Engineer: The target is Cupin type-2 domain-containing protein: MAGYHGAIENLTLTNTNFRQVLFTGKHSQLVLMNLKPRQEIGMEVHDNVDQFFRFEKGTGKVVIDKTEYQVVDGDAVVVPAGSIHNIVNTSESEDLKLYTVYSPPNHPDRTVHKTKEEADKAEREEHRH

The starting minibinder is: VAEFSIKELVNAYRDLVAEGEDPALIAEAKAFIDEYLDTREPSPNILMPFNISPKLLAFMRSR

Co-folded model of the target and the binder:
């Protein structure tokens, strides 16, 4: 398997998709995200996945269990497996540009969700049984 | 009394918020999540009893 190389800062800054998987390895997955003003990823918990976030542009709030962190350009956050978390764009006017690494992979390879609505629909379909 | 994992309740909470559901249901789900965080179990997949309202139960069963 060839590795991945990319201009991650520029890719993150120019991404307009809510979620876009860039690379899926055996043990990690690199994903771009963009949150429109006041948008949030949504509260969730992964029982077996650690998730790294790097914020390239914008202002946000990260909630991990009962702790809140304010995030700005250049900040990083790591959410350990089992922690209830959410990421919120706190700006009224600017997008929040970030990338994330799931360890291990969390989404199907090559997933693209252009909007949060598409991502929410995909999430509900995964829970349907 | 119905049994759910905290993960299932968190997923329901997220869906309630995204879909603009009844604020009372959103608040109920959030209260159980906050209670879990005060007493925290080892895994979010362990089934636990919740004394949830009939309306919230119907929503969770419909997912």
């Amino acid at each position: 398997m060839a590795g991945y190389h990319g201009a991650i800062e520029n890719l993150t800054l120019t991404n307009t998709n809510f979620r876009q998987v860039l690379f899926t390895g055996k043990h990690s997955q690199l994903v771009l995200m963009n949150l429109k003003p006041r948008q949030e990823i949504g509260m969730e918990v992964h029982d077996n996945v650690d998730q790294f976030f790097r914020f390239e542009k914008g202002t946000g709030k990260v909630v991990i269990d009962k702790t809140e962190y304010q995030v700005v350009d250049g900040d990083a956050v790591v959410v350990p497996a089992g922690s209830i978390h959410n990421i919120v764009n706190t700006s009224e006017s600017e997008d929040l540009k970030l990338y994330t690494v799931y360890s291990p992979p969390n989404h199907p390879d090559r997933t693209v969700h252009k909007t949060k609505e598409e991502a929410d629909k995909a999430e509900r379909e995964e829970h349907r049984h | 009394v119905a049994e759910f994992s905290i993960k299932e309740l968190v997923n329901a909470y997220r869906d309630l918020v995204a879909e603009g559901e009844d604020p009372a249901l959103i608040a109920e789900a959030k209260a159980f999540i906050d209670e879990y965080l005060d007493t925290r179990e080892p895994s979010p997949n362990i089934l636990m009893p919740f004394n949830i309202s009939p309306k919230l139960l119907a929503f969770m069963r419909s997912r």

Analyst: The structures and binding effects described here, however plausible, are computed predictions rather than measurements.

Engineer: Would L37F be expected to hurt how this binder sticks to the target?

Analyst: No, it likely has no real effect. L37, in the binder's second helix, rests against target D65, K66 and I84. The larger phenylalanine is also hydrophobic and reaches the same residues. The starting design remains the baseline.

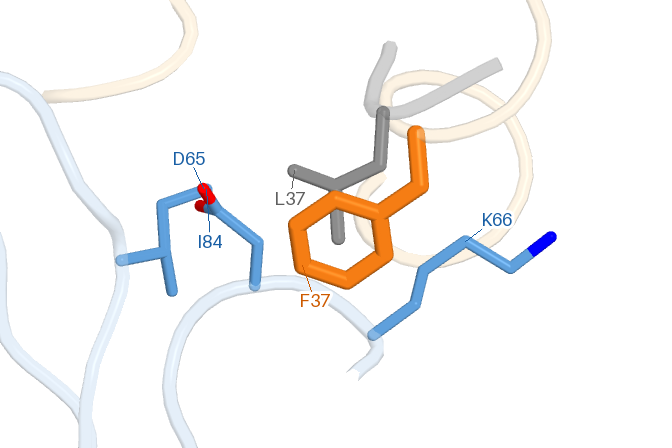
L37F beside target D65, K66 and I84, with the old side chain gray, the new one orange and target residues blue. Only one of the repeated predictions is pictured each time, with dashes for its possible hydrogen bonds; some don't hold up in repeat predictions, and the text doesn't count them.

Engineer: With Y36M, does the binder become less sticky in the predictions?

Analyst: No, it's predicted to be about equally sticky. Y36, also in helix 2, leans on target I84. Methionine gives up that contact, but binder I6 now meets I84, which may compensate. The baseline stays.

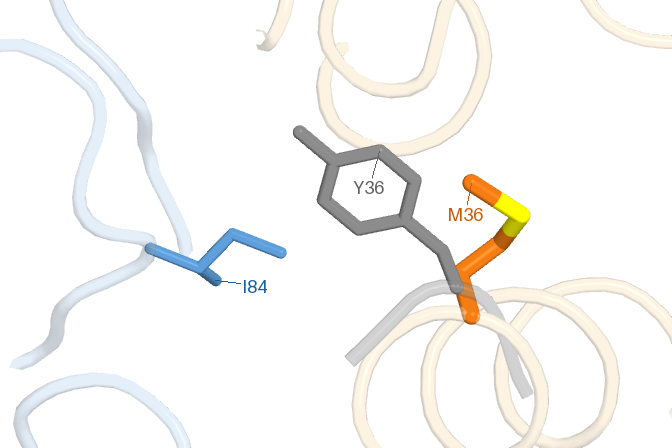
Y36M with target I84.

Engineer: Consider Y36L. Does it raise, lower or preserve predicted binding?

Analyst: It roughly preserves predicted binding. Leucine also loses touch with target I84, and again binder I6 picks up the contact. This baseline seems able to spare the aromatic ring, but nothing is gained, so tyrosine stays.

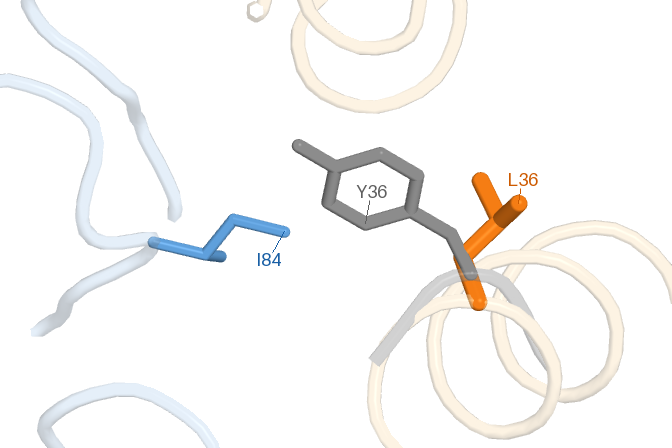
Y36L with target I84.

Engineer: Is modelled binding lost with I33M?

Analyst: No, a gain is predicted. In helix 2, I33 touches target M43 and I84, whereas methionine touches only I84. Binder K7 loses its salt bridge to target D47, and binder K30 its contact with target M43. However, binder R63 no longer sits near the likewise positive target R124. Less repulsion, or a better fit of the flexible, unbranched methionine, may outweigh the losses. I33M becomes the baseline.

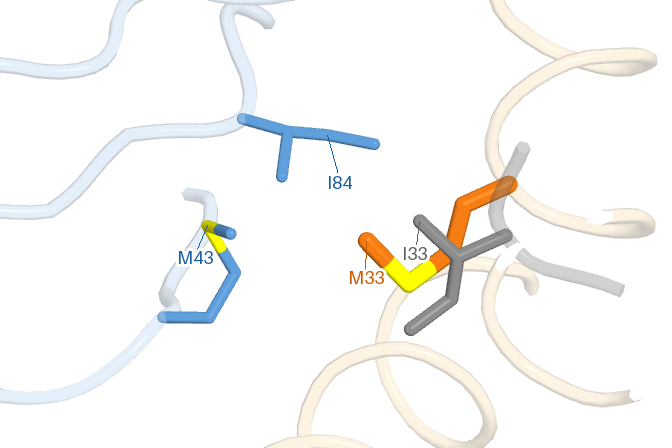
I33M with target M43 and I84.

Engineer: Can A24D/M33I/R61E out-bind the baseline in the predictions?

Analyst: No, it's predicted to fall short. Restoring isoleucine trades target I84 for M43, while binder positions 24 and 61, in helices 2 and 3, have no stable target contact before or after. Salt bridges return from binder K7 and E19 to target D47 and R124, respectively, without rescuing it. Undoing I33M is a plausible cause, but the other substitutions could contribute. None is kept.

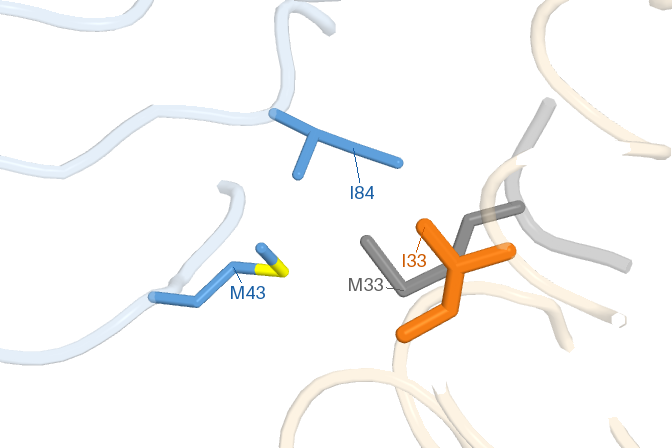
M33I with target M43 and I84.

Engineer: Would P44I hurt the binder's predicted hold on the target?

Analyst: No, little effect is expected. The binder's loop proline lies against target V45 and D47, and isoleucine holds neither. Binder N45 also stops packing against D47, while binder I6 gains target I84, perhaps offsetting the losses. Proline stays.

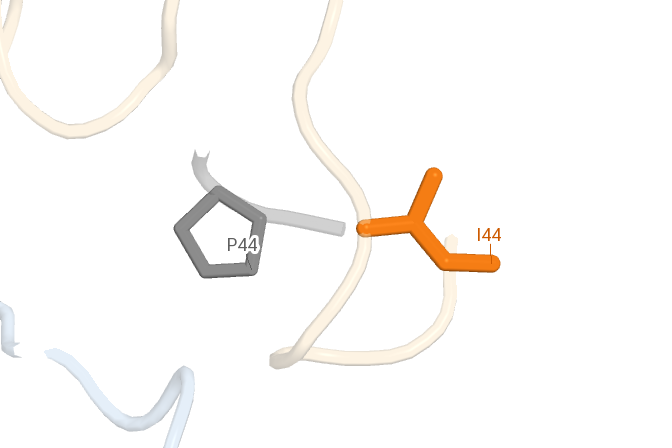
P44I, with the old binder laid onto the new pose.

Engineer: If you can, tell me: is the L37Y mutant modelled as less sticky?

Analyst: Yes, it's predicted to be far less sticky. Leucine fits against target D65, K66 and I84, but the mutant can't be placed reliably on the target. Tyrosine may be too bulky or polar for that spot, though there are no dependable new contacts to confirm it. Leucine stays.

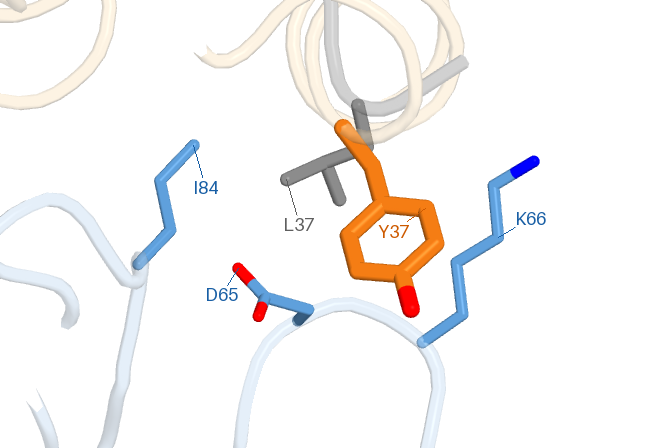
L37Y with target D65, K66 and I84.

Engineer: Consider Y36M on the baseline carrying I33M. Does predicted binding rise, fall or hold?

Analyst: Predicted binding falls. Position 36 again loses target I84 as binder I6 gains it, and binder D34 adds a backbone hydrogen bond with target K66. The same substitution is neutral in the starting design, so the ring seems to matter more alongside M33. The baseline is unchanged.

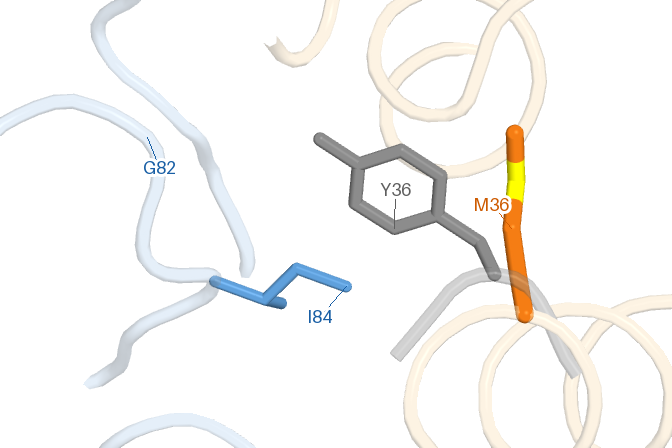
Y36M with target G82 and I84.

Engineer: Is computed binding lost with L37F on this baseline?

Analyst: Yes, it's predicted to decline sharply. Leucine's packing against target D65, K66 and I84 gives way to an uncertain placement of the whole binder. The starting design tolerates phenylalanine, so M33, a helical turn away, may leave less room for a ring, which would also fit L37Y. Leucine is retained.

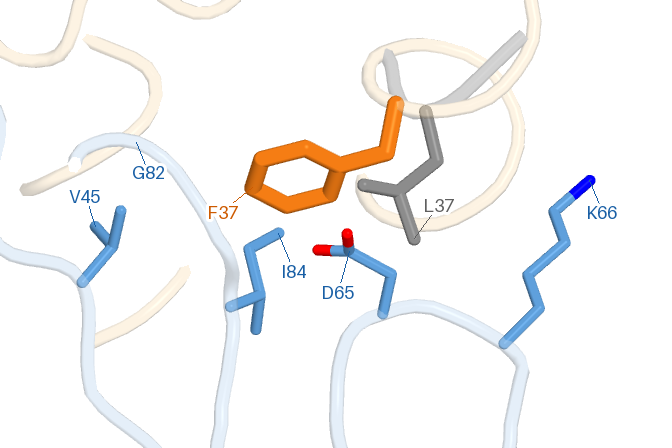
The L37F mutant laid onto the earlier design's pose, with target V45, D65, K66, G82 and I84.

Engineer: Can D34T/R40Y/N45R be expected to out-bind the baseline?

Analyst: No, its predicted binding is weaker. In helix 2, position 34 loses its contact with target K66. In the following loop, neutral tyrosine can't keep R40's salt bridge to target D65, and R45 hydrogen-bonds to target N48 instead of D47. Binder I6 and K7 gain contacts, apparently too little to compensate. No single substitution can be blamed, and all are dropped.

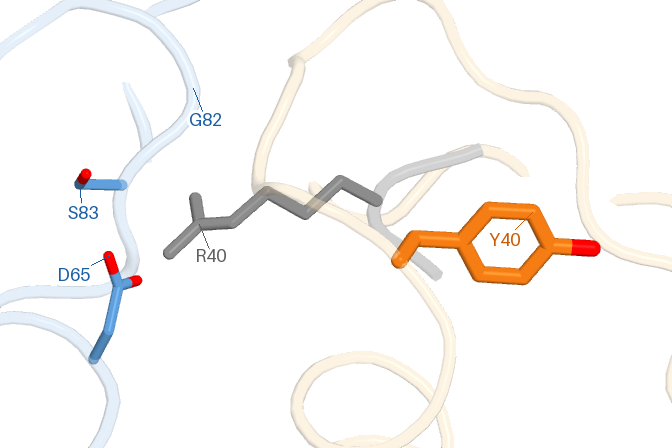
R40Y with target D65, G82 and S83.

Engineer: Would D34E/Y36F/R40E hurt how the modelled binder sticks?

Analyst: Yes, it's predicted to hurt. F36 still touches target I84, but E34 loses target K66, and E40 loses the salt bridge to target D65. The binder shifts, and its M33 and P44 lose their contacts too. Repulsion between E40 and the acidic D65 is a reasonable suspect, although this mutant doesn't isolate it. The baseline stands.

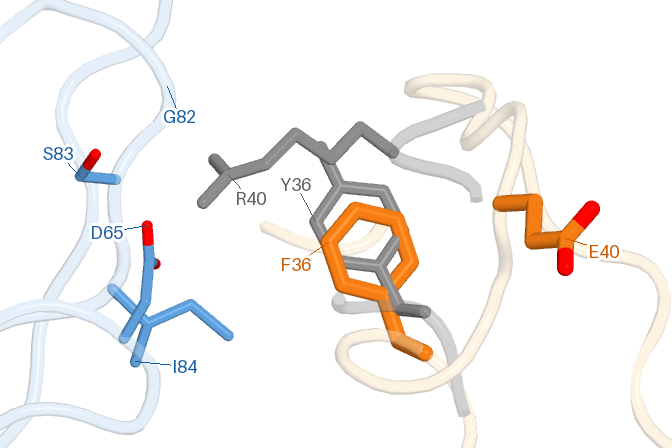
Y36F and R40E with target D65, G82, S83 and I84.

Engineer: With D34L alone, is the binder predicted to become less sticky?

Analyst: Yes, less sticky by the prediction. Aspartate and leucine both lie against target K66, so the contacts don't explain the drop. A negative side chain may simply suit the positive lysine better than a hydrocarbon does. D34 stays.

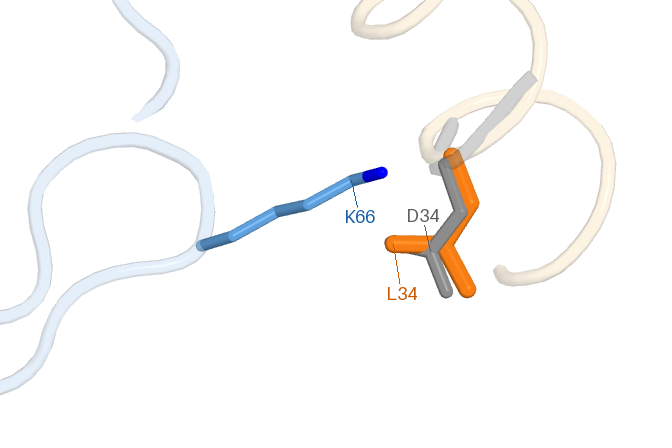
D34L with target K66.

Engineer: Consider L9I/A18F/F59Y. Does it raise, lower or preserve computed binding?

Analyst: It raises computed binding. Binder positions 9 and 18 are in helix 1 and position 59 is in helix 3, and none holds a lasting target contact before or after. The substitutions might alter the binder's own packing, but the contacts offer no explanation, and the credit can't be divided. All three join I33M in the baseline.

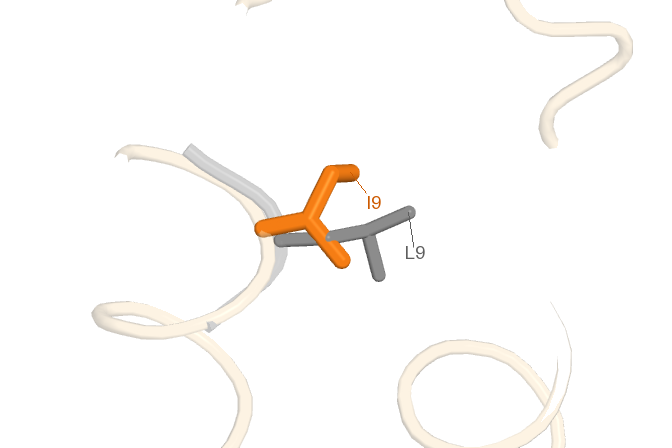
Close-up of L9I in the binder.

Engineer: Is predicted binding lost with R14N?

Analyst: Yes, it's expected to decline. R14, in helix 1, lies along target G42 and M43 and forms a salt bridge with target E123. Asparagine keeps the packing and hydrogen-bonds to the M43 backbone, but it is short and neutral. The missing charge pair probably costs more than that bond returns, so arginine stays.

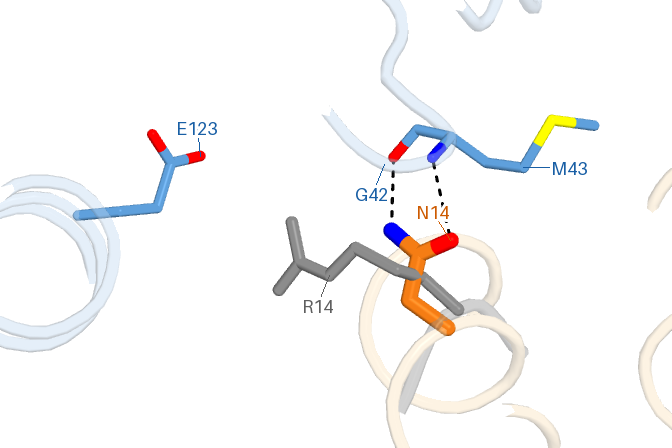
R14N with target G42, M43 and E123.

Engineer: Can R14I out-bind the baseline, as modelled?

Analyst: No, it's predicted to fall far short. Where arginine engages target G42, M43 and E123, isoleucine yields no trustworthy bound arrangement. Its branched, nonpolar side chain offers neither arginine's charge nor asparagine's hydrogen bonding, which may explain the larger loss. It isn't kept.

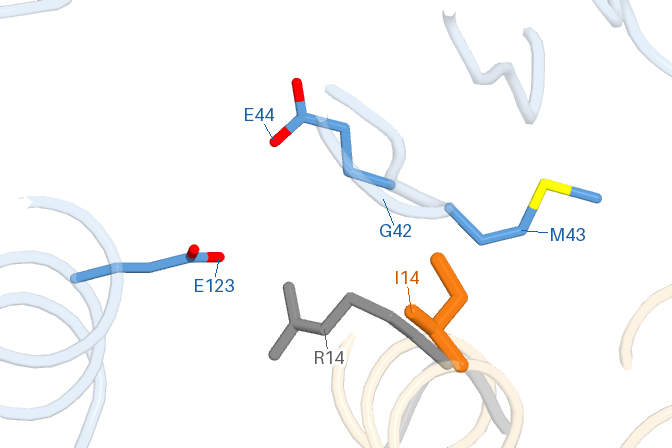
The R14I mutant laid onto the earlier design's pose, with target G42, M43, E44 and E123.

Engineer: Would R40V be expected to hurt the binder's grip?

Analyst: Yes, a weaker grip is predicted. Valine removes the salt bridge to target D65, and binder Y36 loses its hydrogen bond to the backbone of target G82. New contacts from binder D15 and F18 to target R124, and from F18 to target D120, don't make up for it. This single substitution supports a role for the long, positive R40, which stays.

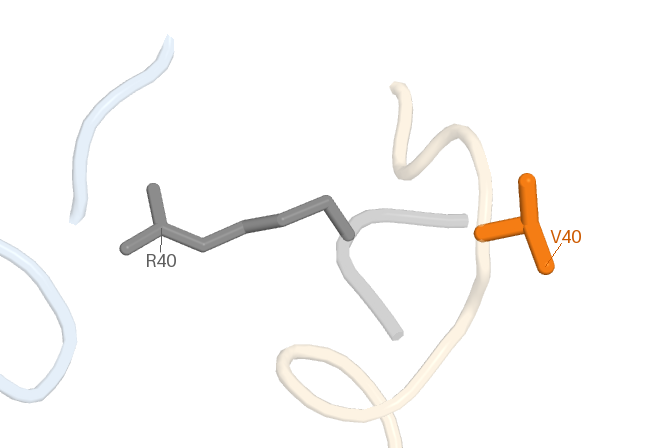
R40V, with the old binder laid onto the new pose.

Engineer: With Y36M on the present baseline, does the binder become less sticky in the predictions?

Analyst: Yes, it's modelled as much less sticky. Here tyrosine nestles against target G82 and I84 and hydrogen-bonds to the G82 backbone. Methionine loses all of that, although binder I6 again reaches I84. Binder P44 also loses target V45, and binder N45 its hydrogen bond to target D47. Tyrosine seems harder to replace once it provides both packing and a polar bond, and it stays.

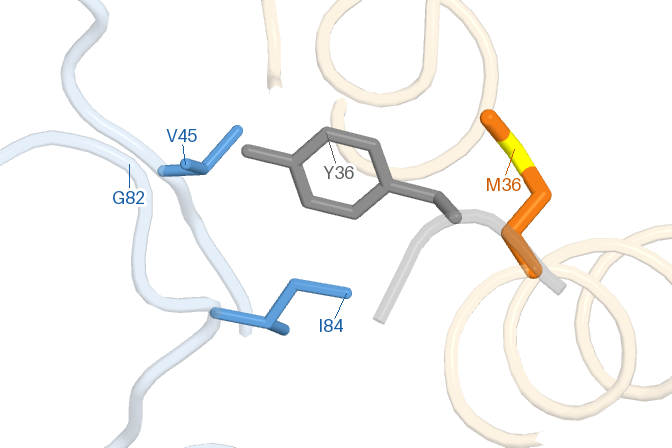
Y36M with target V45, G82 and I84.

Engineer: Consider M48Y. Is predicted binding raised, lowered or preserved?

Analyst: Predicted binding is raised. Neither side chain at this binder loop position makes a persistent target contact, and binder N45 loses its hydrogen bond to target D47, so the contacts don't account for the gain. An effect on the loop's shape is possible. M48Y enters the baseline.

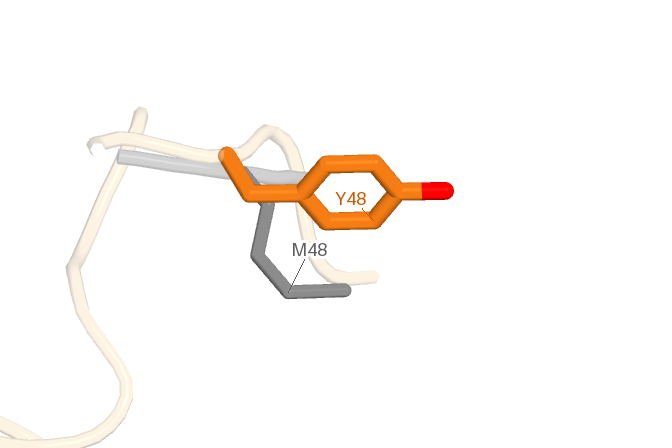
Close-up of M48Y in the binder.

Engineer: Which design comes out best overall?

Analyst: The one carrying L9I/A18F/I33M/M48Y/F59Y. It is predicted to bind far better than the starting design, and its interface is modelled with confidence. Its sequence is: VAEFSIKEIVNAYRDLVFEGEDPALIAEAKAFMDEYLDTREPSPNILYPFNISPKLLAYMRSR

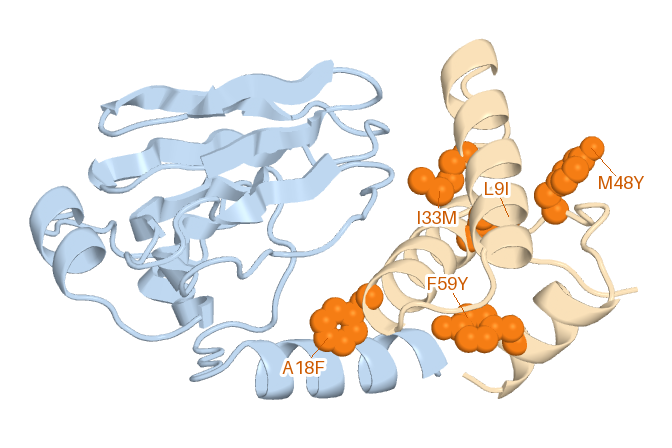
The final complex, with the target pale blue, the binder pale orange and side chains that differ from the start as orange spheres.

Engineer: What does this target want from a binder?

Analyst: The predictions favor hydrophobic cover over target M43, V45 and I84. Binder V10 spans that patch, Y13 meets M43, and M33, Y36 and L37 gather around I84. Methionine is preferred to isoleucine at 33, leucine suits 37, and tyrosine at 36 supplies both a ring and a hydrogen bond to the target's G82 backbone.

Around that patch, they favor complementary charges: binder R14 with target E123, binder R40 with target D65, and aspartate at binder position 34 near target K66. Binder D38 also pairs with K66, though no mutant tests it. The contacts of binder P44 look more dispensable.

The substitutions to avoid are those that shorten or neutralize either arginine and, once M33 is present, leucine at 34, methionine at 36 or an aromatic ring at 37. A substitution tolerated on one baseline can be costly on another. Positions outside the contact surface deserve attention too, since the predictions favor Y48 and the I9/F18/Y59 combination although none of them steadily touches the target.